Nanobody variants against a bacterial nucleotidyltransferase

The nanobody covers a mostly helical surface of its target, a bacterial nucleotidyltransferase, together with a short connecting loop. Charged side chains lie among aliphatic and aromatic ones across this face. All structures and binding outcomes described here are computed predictions, not measurements.

Target sequence: MSNALVITPLRNAVASLSTALAQPKNEFIRDAVIQRFEYTYELAWKMLRRQMVEDLGAESVTPLSRQDLFRLAAERGLIADPLPWFAYHKARNITSHTYNEAVAEEVYQAAQSFLGDAEGLLRALGTSDA

Starting nanobody sequence: QVQLVESGGGLVQPGGSLRLSCAASGFNFRRYGMNWVRQPPGKGLEWVSDIFGFNNFATYVDSVEGRFTIIRDNDKKMVYLQMTSLKTEDTAVYYCAKDNDDPSSPPFEHEGQGTQVTVSS

The two are predicted to dock like this:
Amino acid sequence: MSNALVITPLRNAVASLSTALAQPKNEFIRDAVIQRFEYTYELAWKMLRRQMVEDLGAESVTPLSRQDLFRLAAERGLIADPLPWFAYHKARNITSHTYNEAVAEEVYQAAQSFLGDAEGLLRALGTSDA
Amino acid sequence: QVQLVESGGGLVQPGGSLRLSCAASGFNFRRYGMNWVRQPPGKGLEWVSDIFGFNNFATYVDSVEGRFTIIRDNDKKMVYLQMTSLKTEDTAVYYCAKDNDDPSSPPFEHEGQGTQVTVSS
């Protein structure tokens, strides 16, 4: 019996973020990108965790800190490098309680970098079908 | 200040059902994933389930999948755990927990007193 991971929510979120990033930038598009980045990042790291739980078992994975989760994901080939993912996590958190022009631009730039890494994760999660 | 208050536990027989509740306050509830974790007698914390802040996507530890359902109500700032087909192995104190912001810390920190679930014939 297969417990295959359903990746459709992540695929839709990545597409949504990509669409927003393709638009001419203005205050409204920047806010949309930030919101879609936050949503897509949340799905991405939890889908990583779910995939590793399937591969290694919950007791090995669920106690891991976010940093150790990303290090393990890189060791297993689900992401290329944990360091950008640490930065994405920081960007996700910074908008929760501190929002100004400089923060908005910082998070927008993180979202631009994140899109490629999120697409890479989608490919890695989808490769389990091949 | 983060506050999480669990309720709804009790004594049930195997095969029974319970619905746990968690009332949340003191943080931007919609922006955080929420978790149920449990502590069986004499054991450490075990993660049970989570639900995303943004799209209500939920995941479960294998031993409860198909039997437990996590639900969130963002308007009421509530998280629920609907438990069915309960087994003696489900006996534990159940806590709700907000996803931890600190990426170097363990993934969960519970804040409340928890609610006792006892499954016994």

Residues are numbered sequentially along each chain, not by an antibody scheme. Every mutation is in the nanobody, and each mutant is made from and compared with the current lead, initially the starting sequence.

1. Arg31 to Trp with Gly33 to Glu greatly reduces predicted binding. In the current lead, Arg31 forms a salt bridge with target Glu38 and hydrogen bonds with target Arg92 and Thr95, while Gly33 grazes target Glu42 and Lys46. The mutant cannot be placed reliably. A glutamate at position 33 may be both crowded and repelled by target Glu42.

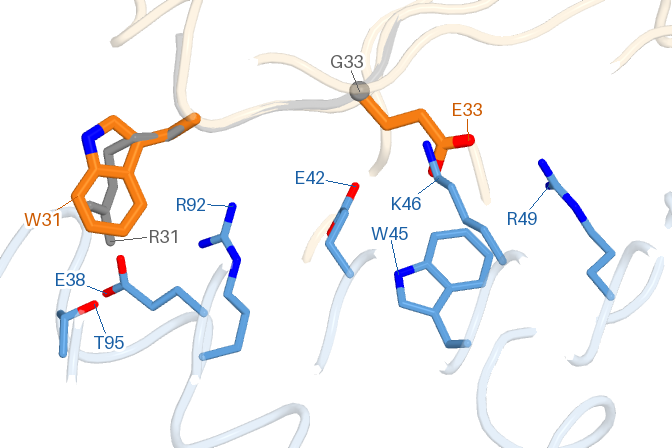
Arg31 to Trp and Gly33 to Glu overlaid on the earlier pose, with old side chains gray, new ones orange and target residues, including Glu38, Glu42 and Arg92, blue. The close-ups each come from a single predicted structure, whose polar contacts are dashed; the discussion ignores those that don't recur across predictions.

2. With Phe52 to Tyr and Asp99 to Tyr, predicted binding is sharply reduced. Phe52 rests against target Glu42, Leu43 and Lys46, and Asp99 contacts target Trp45 and pairs with Lys46. No dependable complex emerges for the mutant. Losing that charge pair is a plausible cause, although the added hydroxyl at position 52 could also interfere.

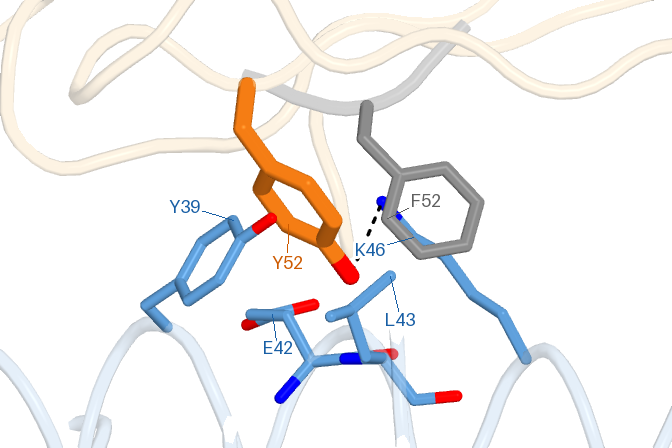
Phe52 to Tyr, with target Tyr39, Glu42, Leu43 and Lys46.

3. Phe52 to Met with Phe108 to Ile improves predicted binding. Met52 retains the packing against target Leu43 and Lys46, but not Glu42. Ile108 makes no consistent contact, where Phe108 brushed target Arg49 and Thr62, and nanobody Phe54 loses its packing against target Glu38 and Arg92. These losses do not explain the gain, though flexible methionine may fit more comfortably than a rigid ring. This mutant becomes the current lead.

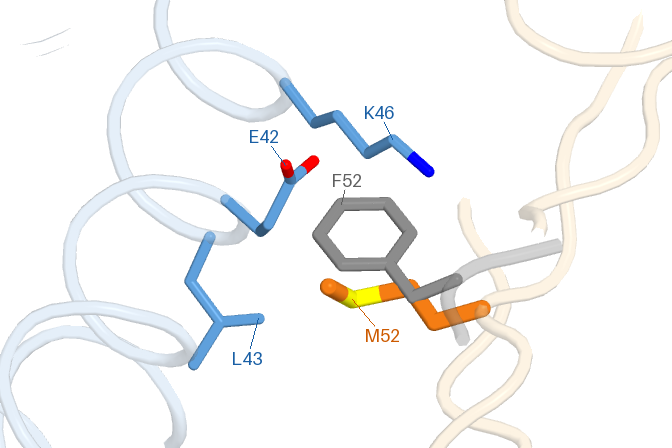
Phe52 to Met beside target Glu42, Leu43 and Lys46.

4. Ser104 to Asn and Pro106 to Phe leave predicted binding essentially unchanged. Both original residues only skim the target. Asn104 now hydrogen bonds to target Gln67, Phe106 lies against target Pro63, and nanobody Glu65 gains a salt bridge with target Arg50. The added contacts bring no evident benefit, and neither mutation is kept.

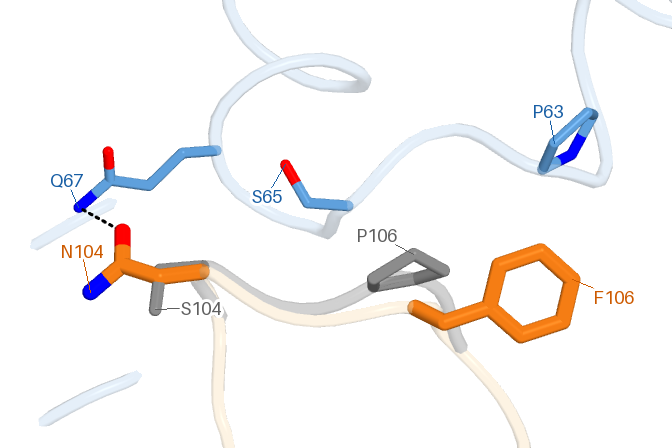
Ser104 to Asn and Pro106 to Phe, with target Pro63, Ser65 and Gln67.

5. For Gly33 to Ile with Asp101 to His, predicted binding is greatly reduced. Asp101 makes backbone-mediated hydrogen bonds with target His89 and Asn93, and Gly33 sits just within reach of target Lys46. The mutant has no well-defined placement. Either larger side chain might obstruct the close approach that these positions make in the current lead.

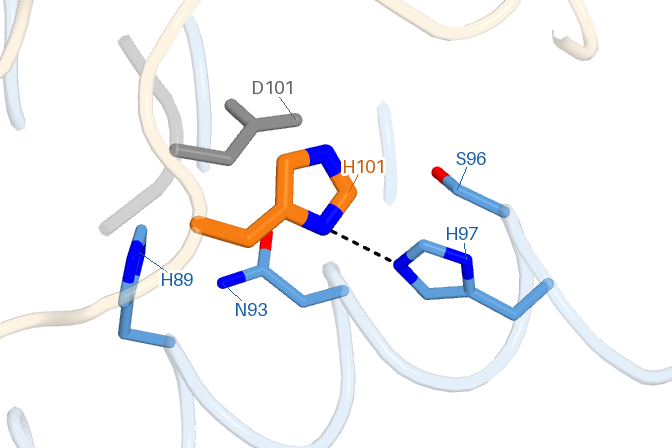
Asp101 to His among target His89, Asn93, Ser96 and His97.

6. Thr59 to Glu with Asp101 to Tyr strongly reduces predicted binding. Thr59 has only a glancing contact with target Met47, whereas Asp101 is engaged with target His89 and Asn93. The bulky tyrosine is therefore a reasonable suspect, but the mutant yields no trustworthy structure, and the new charge at position 59 may contribute.

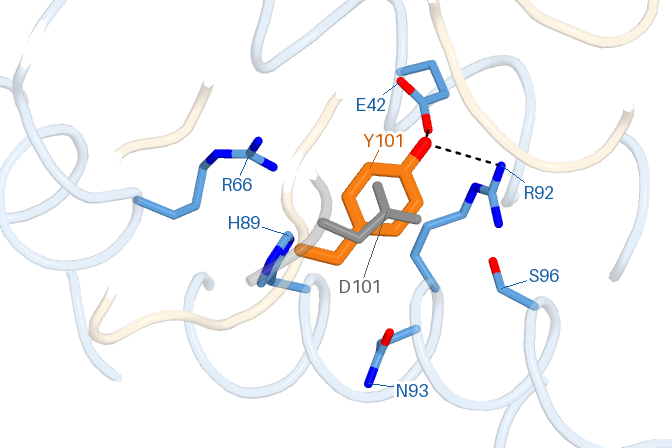
Asp101 to Tyr, with target residues including His89, Arg92 and Asn93.

7. When Arg31 to Phe accompanies Asp50 to Leu, predicted binding is greatly reduced. In the current lead, Arg31 merely lies near the like-charged target Arg92, while Asp50 forms salt bridges with target Lys46 and Arg49. The mutant's position on the target is uncertain. Leucine cannot balance those positive charges, which probably contributes to the loss.

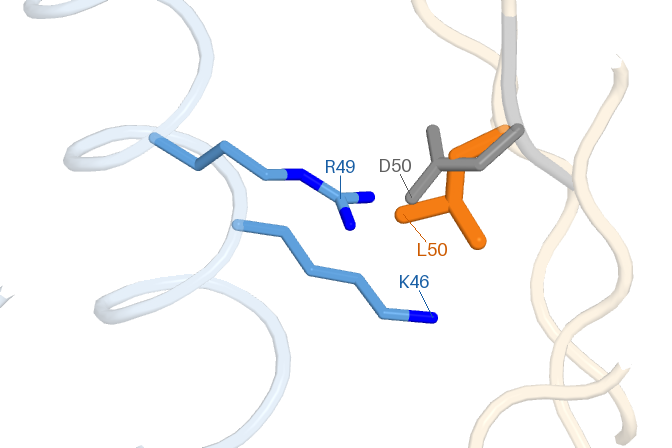
Asp50 to Leu overlaid on the earlier pose, with target Lys46 and Arg49.

8. Combining Asp101 to Gly with Pro103 to Asp severely reduces predicted binding. Pro103 makes backbone-to-backbone hydrogen bonds with target Arg66 and Gln67 and nestles against Gln67 and His89. No reliable complex is obtained. Adding a glycine while removing a proline may loosen this nanobody loop, and aspartate may substitute poorly for a nonpolar ring.

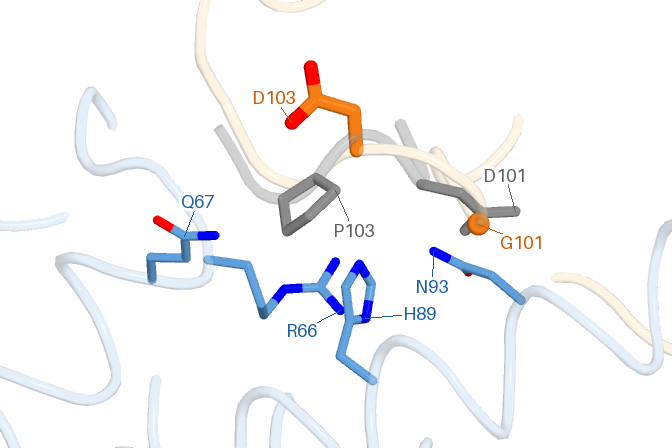
Asp101 to Gly and Pro103 to Asp, with target Arg66, Gln67, His89 and Asn93.

9. Asp50 to Glu with Pro103 to Tyr leaves predicted binding much reduced. Glu50 keeps both salt bridges, and Tyr103 keeps the backbone bonds while adding packing against target Arg66 and Lys90. Elsewhere, nanobody Trp47 loses contact with target Thr62, and nanobody Tyr60 loses its hydrogen bond to target Arg50. The larger side chains may preserve local interactions at the cost of shifting the wider interface.

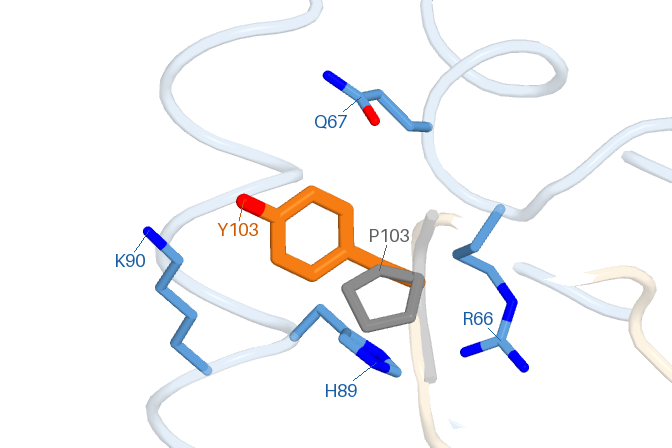
Pro103 to Tyr beside target Arg66, Gln67, His89 and Lys90.

10. With Phe57 to Pro and Asp101 to Gly, predicted binding is reduced. Phe57 covers a hydrophobic patch of target Pro9, Leu43 and Met47, whereas Pro57 contacts target Tyr39 instead. Gly101 retains the backbone hydrogen bonds but no longer packs against target Asn93. The lost packing appears to outweigh a new contact between nanobody Pro107 and target Trp45.

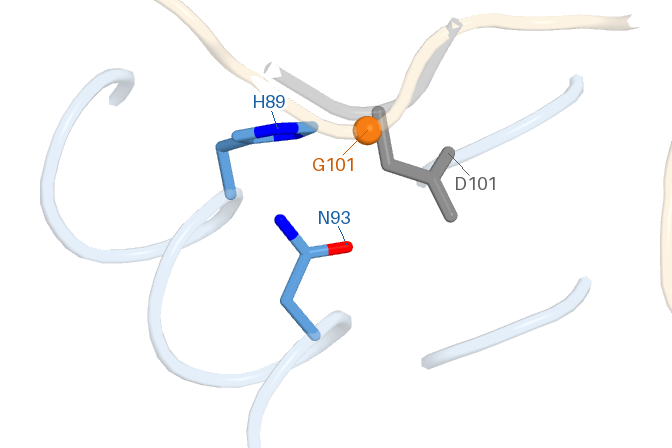
Asp101 to Gly, with target His89 and Asn93.

11. Gly33 to Glu together with Ile108 to Ser greatly reduces predicted binding. Gly33 lightly touches target Lys46, Ile108 has no lasting target contact, and the mutant lacks a credible bound arrangement. As in mutants 1 and 5, position 33 may have little room for a side chain, although serine at 108 could also disturb the nanobody itself.

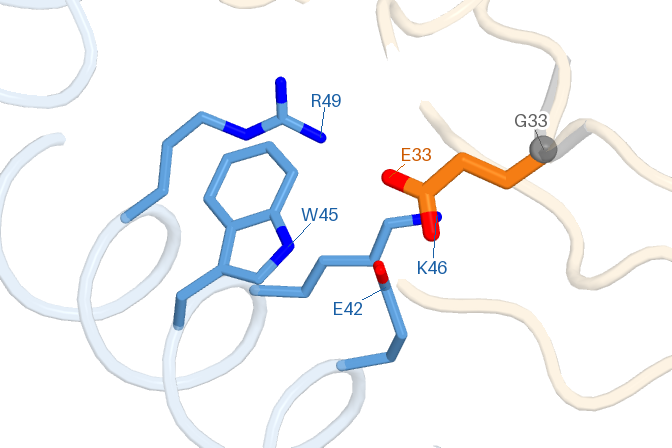
Gly33 to Glu overlaid on the earlier pose, with target Glu42, Trp45, Lys46 and Arg49.

12. After Met52 to Phe and Asp101 to Gly, predicted binding is sharply reduced. The replaced side chains contact target Leu43 and Lys46 at one site and Asn93 at the other, and the mutant cannot be positioned with confidence. Phe52 permits a defined complex in the starting nanobody, as does Gly101 in mutant 10, so two smaller penalties may be adding up.

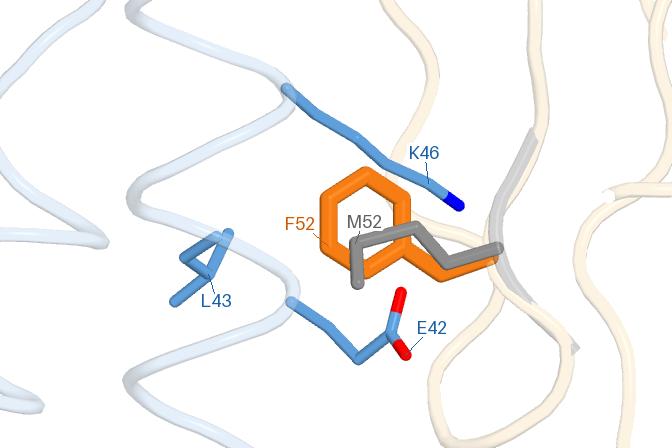
Met52 to Phe beside target Glu42, Leu43 and Lys46.

13. Arg31 to Tyr with Asn100 to Glu reduces predicted binding. Tyr31 removes a like charge near target Arg92, makes a backbone hydrogen bond with it and contacts target Ser96. Nanobody Tyr32 and Asp101 gain hydrogen bonds to target His97, and nanobody Glu65 pairs with target Arg50. However, Glu100 loses the backbone hydrogen bond that Asn100 makes with target Arg66, and Asp101 stops packing against target Asn93. These losses may matter more than the gains.

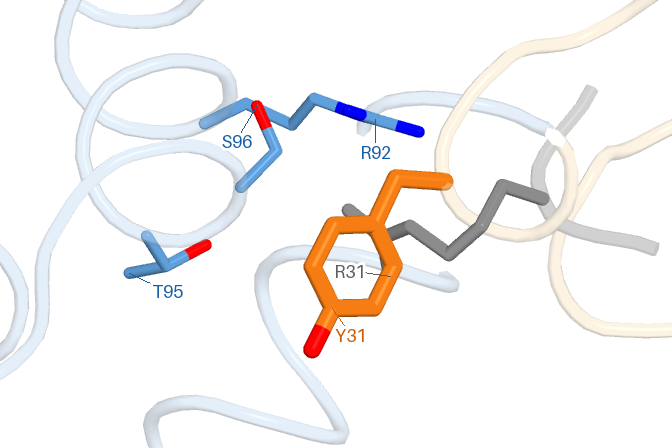
Arg31 to Tyr, with target Arg92, Thr95 and Ser96.

14. For Asp50 to Pro with Phe54 to Arg, predicted binding is greatly reduced. Asp50 pairs with target Lys46 and Arg49, and Phe54 leans on target Tyr39 and Glu42. The mutant gives no convincing complex. Proline removes the charge and may distort its strand, while arginine may be a poor replacement for the aromatic packing.

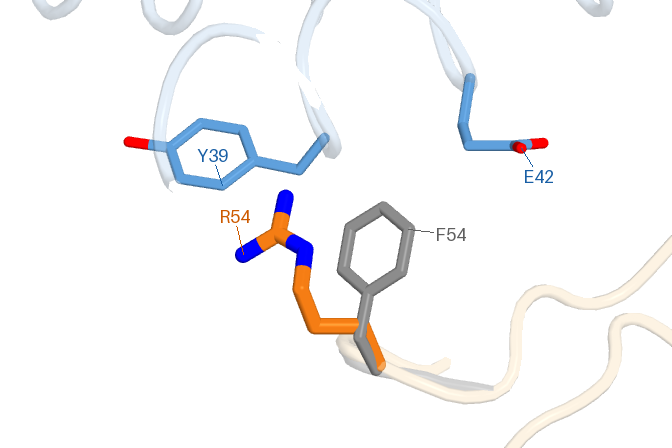
Phe54 to Arg overlaid on the earlier pose, with target Tyr39 and Glu42.

15. With Pro103 to Ile and Pro107 to Ala, predicted binding is greatly improved. Ile103 preserves the backbone bonds and packing of proline and extends the packing to target Arg66 and Phe86. Where Pro107 rested against target Leu64, Ala107 forms a backbone-to-backbone hydrogen bond with it and contacts target Trp45. Broader nonpolar contact and a backbone NH, which proline lacks, may both help. This mutant becomes the current lead.

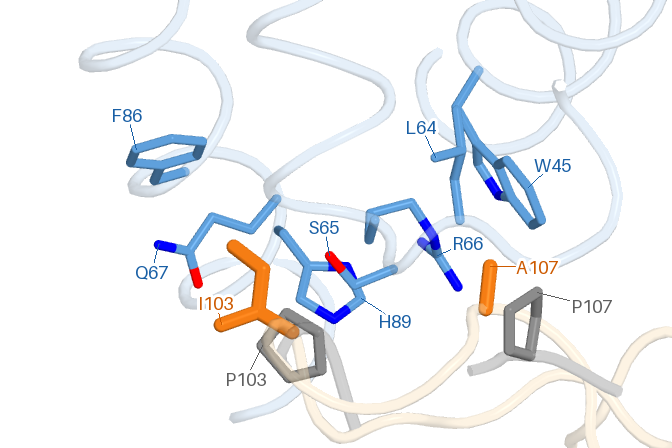
Pro103 to Ile and Pro107 to Ala, with target residues including Trp45, Leu64, Arg66 and Phe86.

16. Asn100 to Asp with Ile103 to Thr strongly reduces predicted binding. Asn100 makes a backbone hydrogen bond with target Arg66, and Ile103 fits against target Arg66, Gln67, Phe86 and His89. The mutant has no reliable placement. Smaller, polar threonine may fill this site poorly, and Asp100 creates a run of acidic residues that could reshape the loop. The current lead is retained.

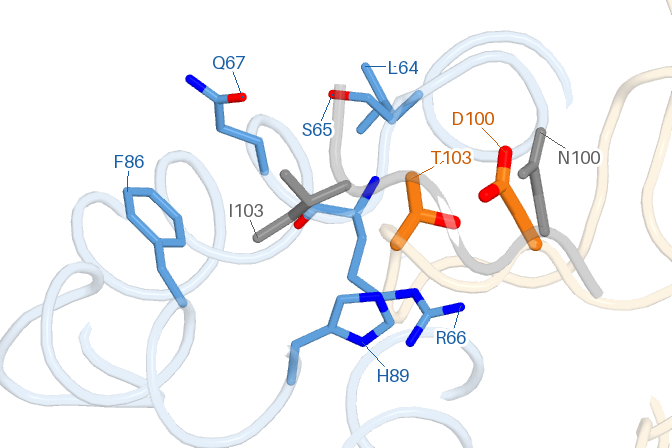
Asn100 to Asp and Ile103 to Thr overlaid on the earlier pose, with target residues including Arg66, Gln67, Phe86 and His89.

The best design is mutant 15, which carries Phe52 to Met, Pro103 to Ile, Pro107 to Ala and Phe108 to Ile. Its predicted binding is greatly improved over the start, and its interface is modelled with confidence.

Final nanobody sequence: QVQLVESGGGLVQPGGSLRLSCAASGFNFRRYGMNWVRQPPGKGLEWVSDIMGFNNFATYVDSVEGRFTIIRDNDKKMVYLQMTSLKTEDTAVYYCAKDNDDISSPAIEHEGQGTQVTVSS

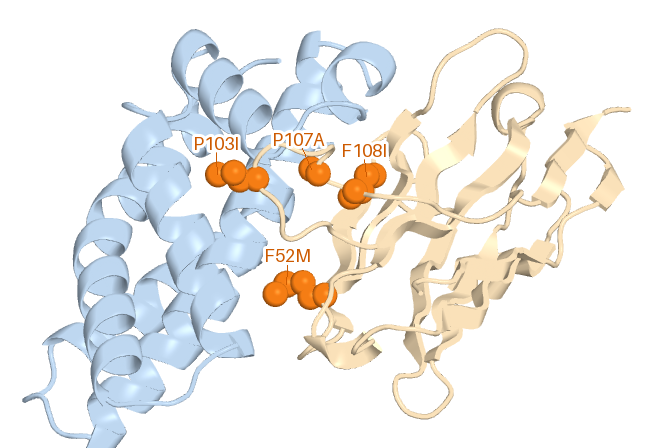
The final complex, with the target pale blue, the nanobody pale orange and side chains that differ from the start as orange spheres.

Because every mutant carries two mutations, preferences at single positions are inferences. The predictions favor a nanobody whose loop from 100 to 107 makes backbone-mediated hydrogen bonds with target Leu64, Arg66, Gln67, His89 and Asn93. Within it, they favor Asn100 and Asp101, a branched nonpolar residue at 103 reaching target Phe86, and a small residue with a free backbone NH at 107 beside target Trp45. Short acidic side chains at 50 and 99 complement target Arg49 and Lys46, while methionine at 52 and phenylalanine at 57 cover the surface around target Leu43. Nanobody Trp47 and Tyr60 extend the interface to target Thr62 and Arg50.

The predictions disfavor mutants that put a large side chain in place of Gly33, remove the acid at 50 or 99, replace Asn100 or Asp101, or place a polar or bulky aromatic residue at 103. Extra contacts at 104 and 106 offer no predicted advantage.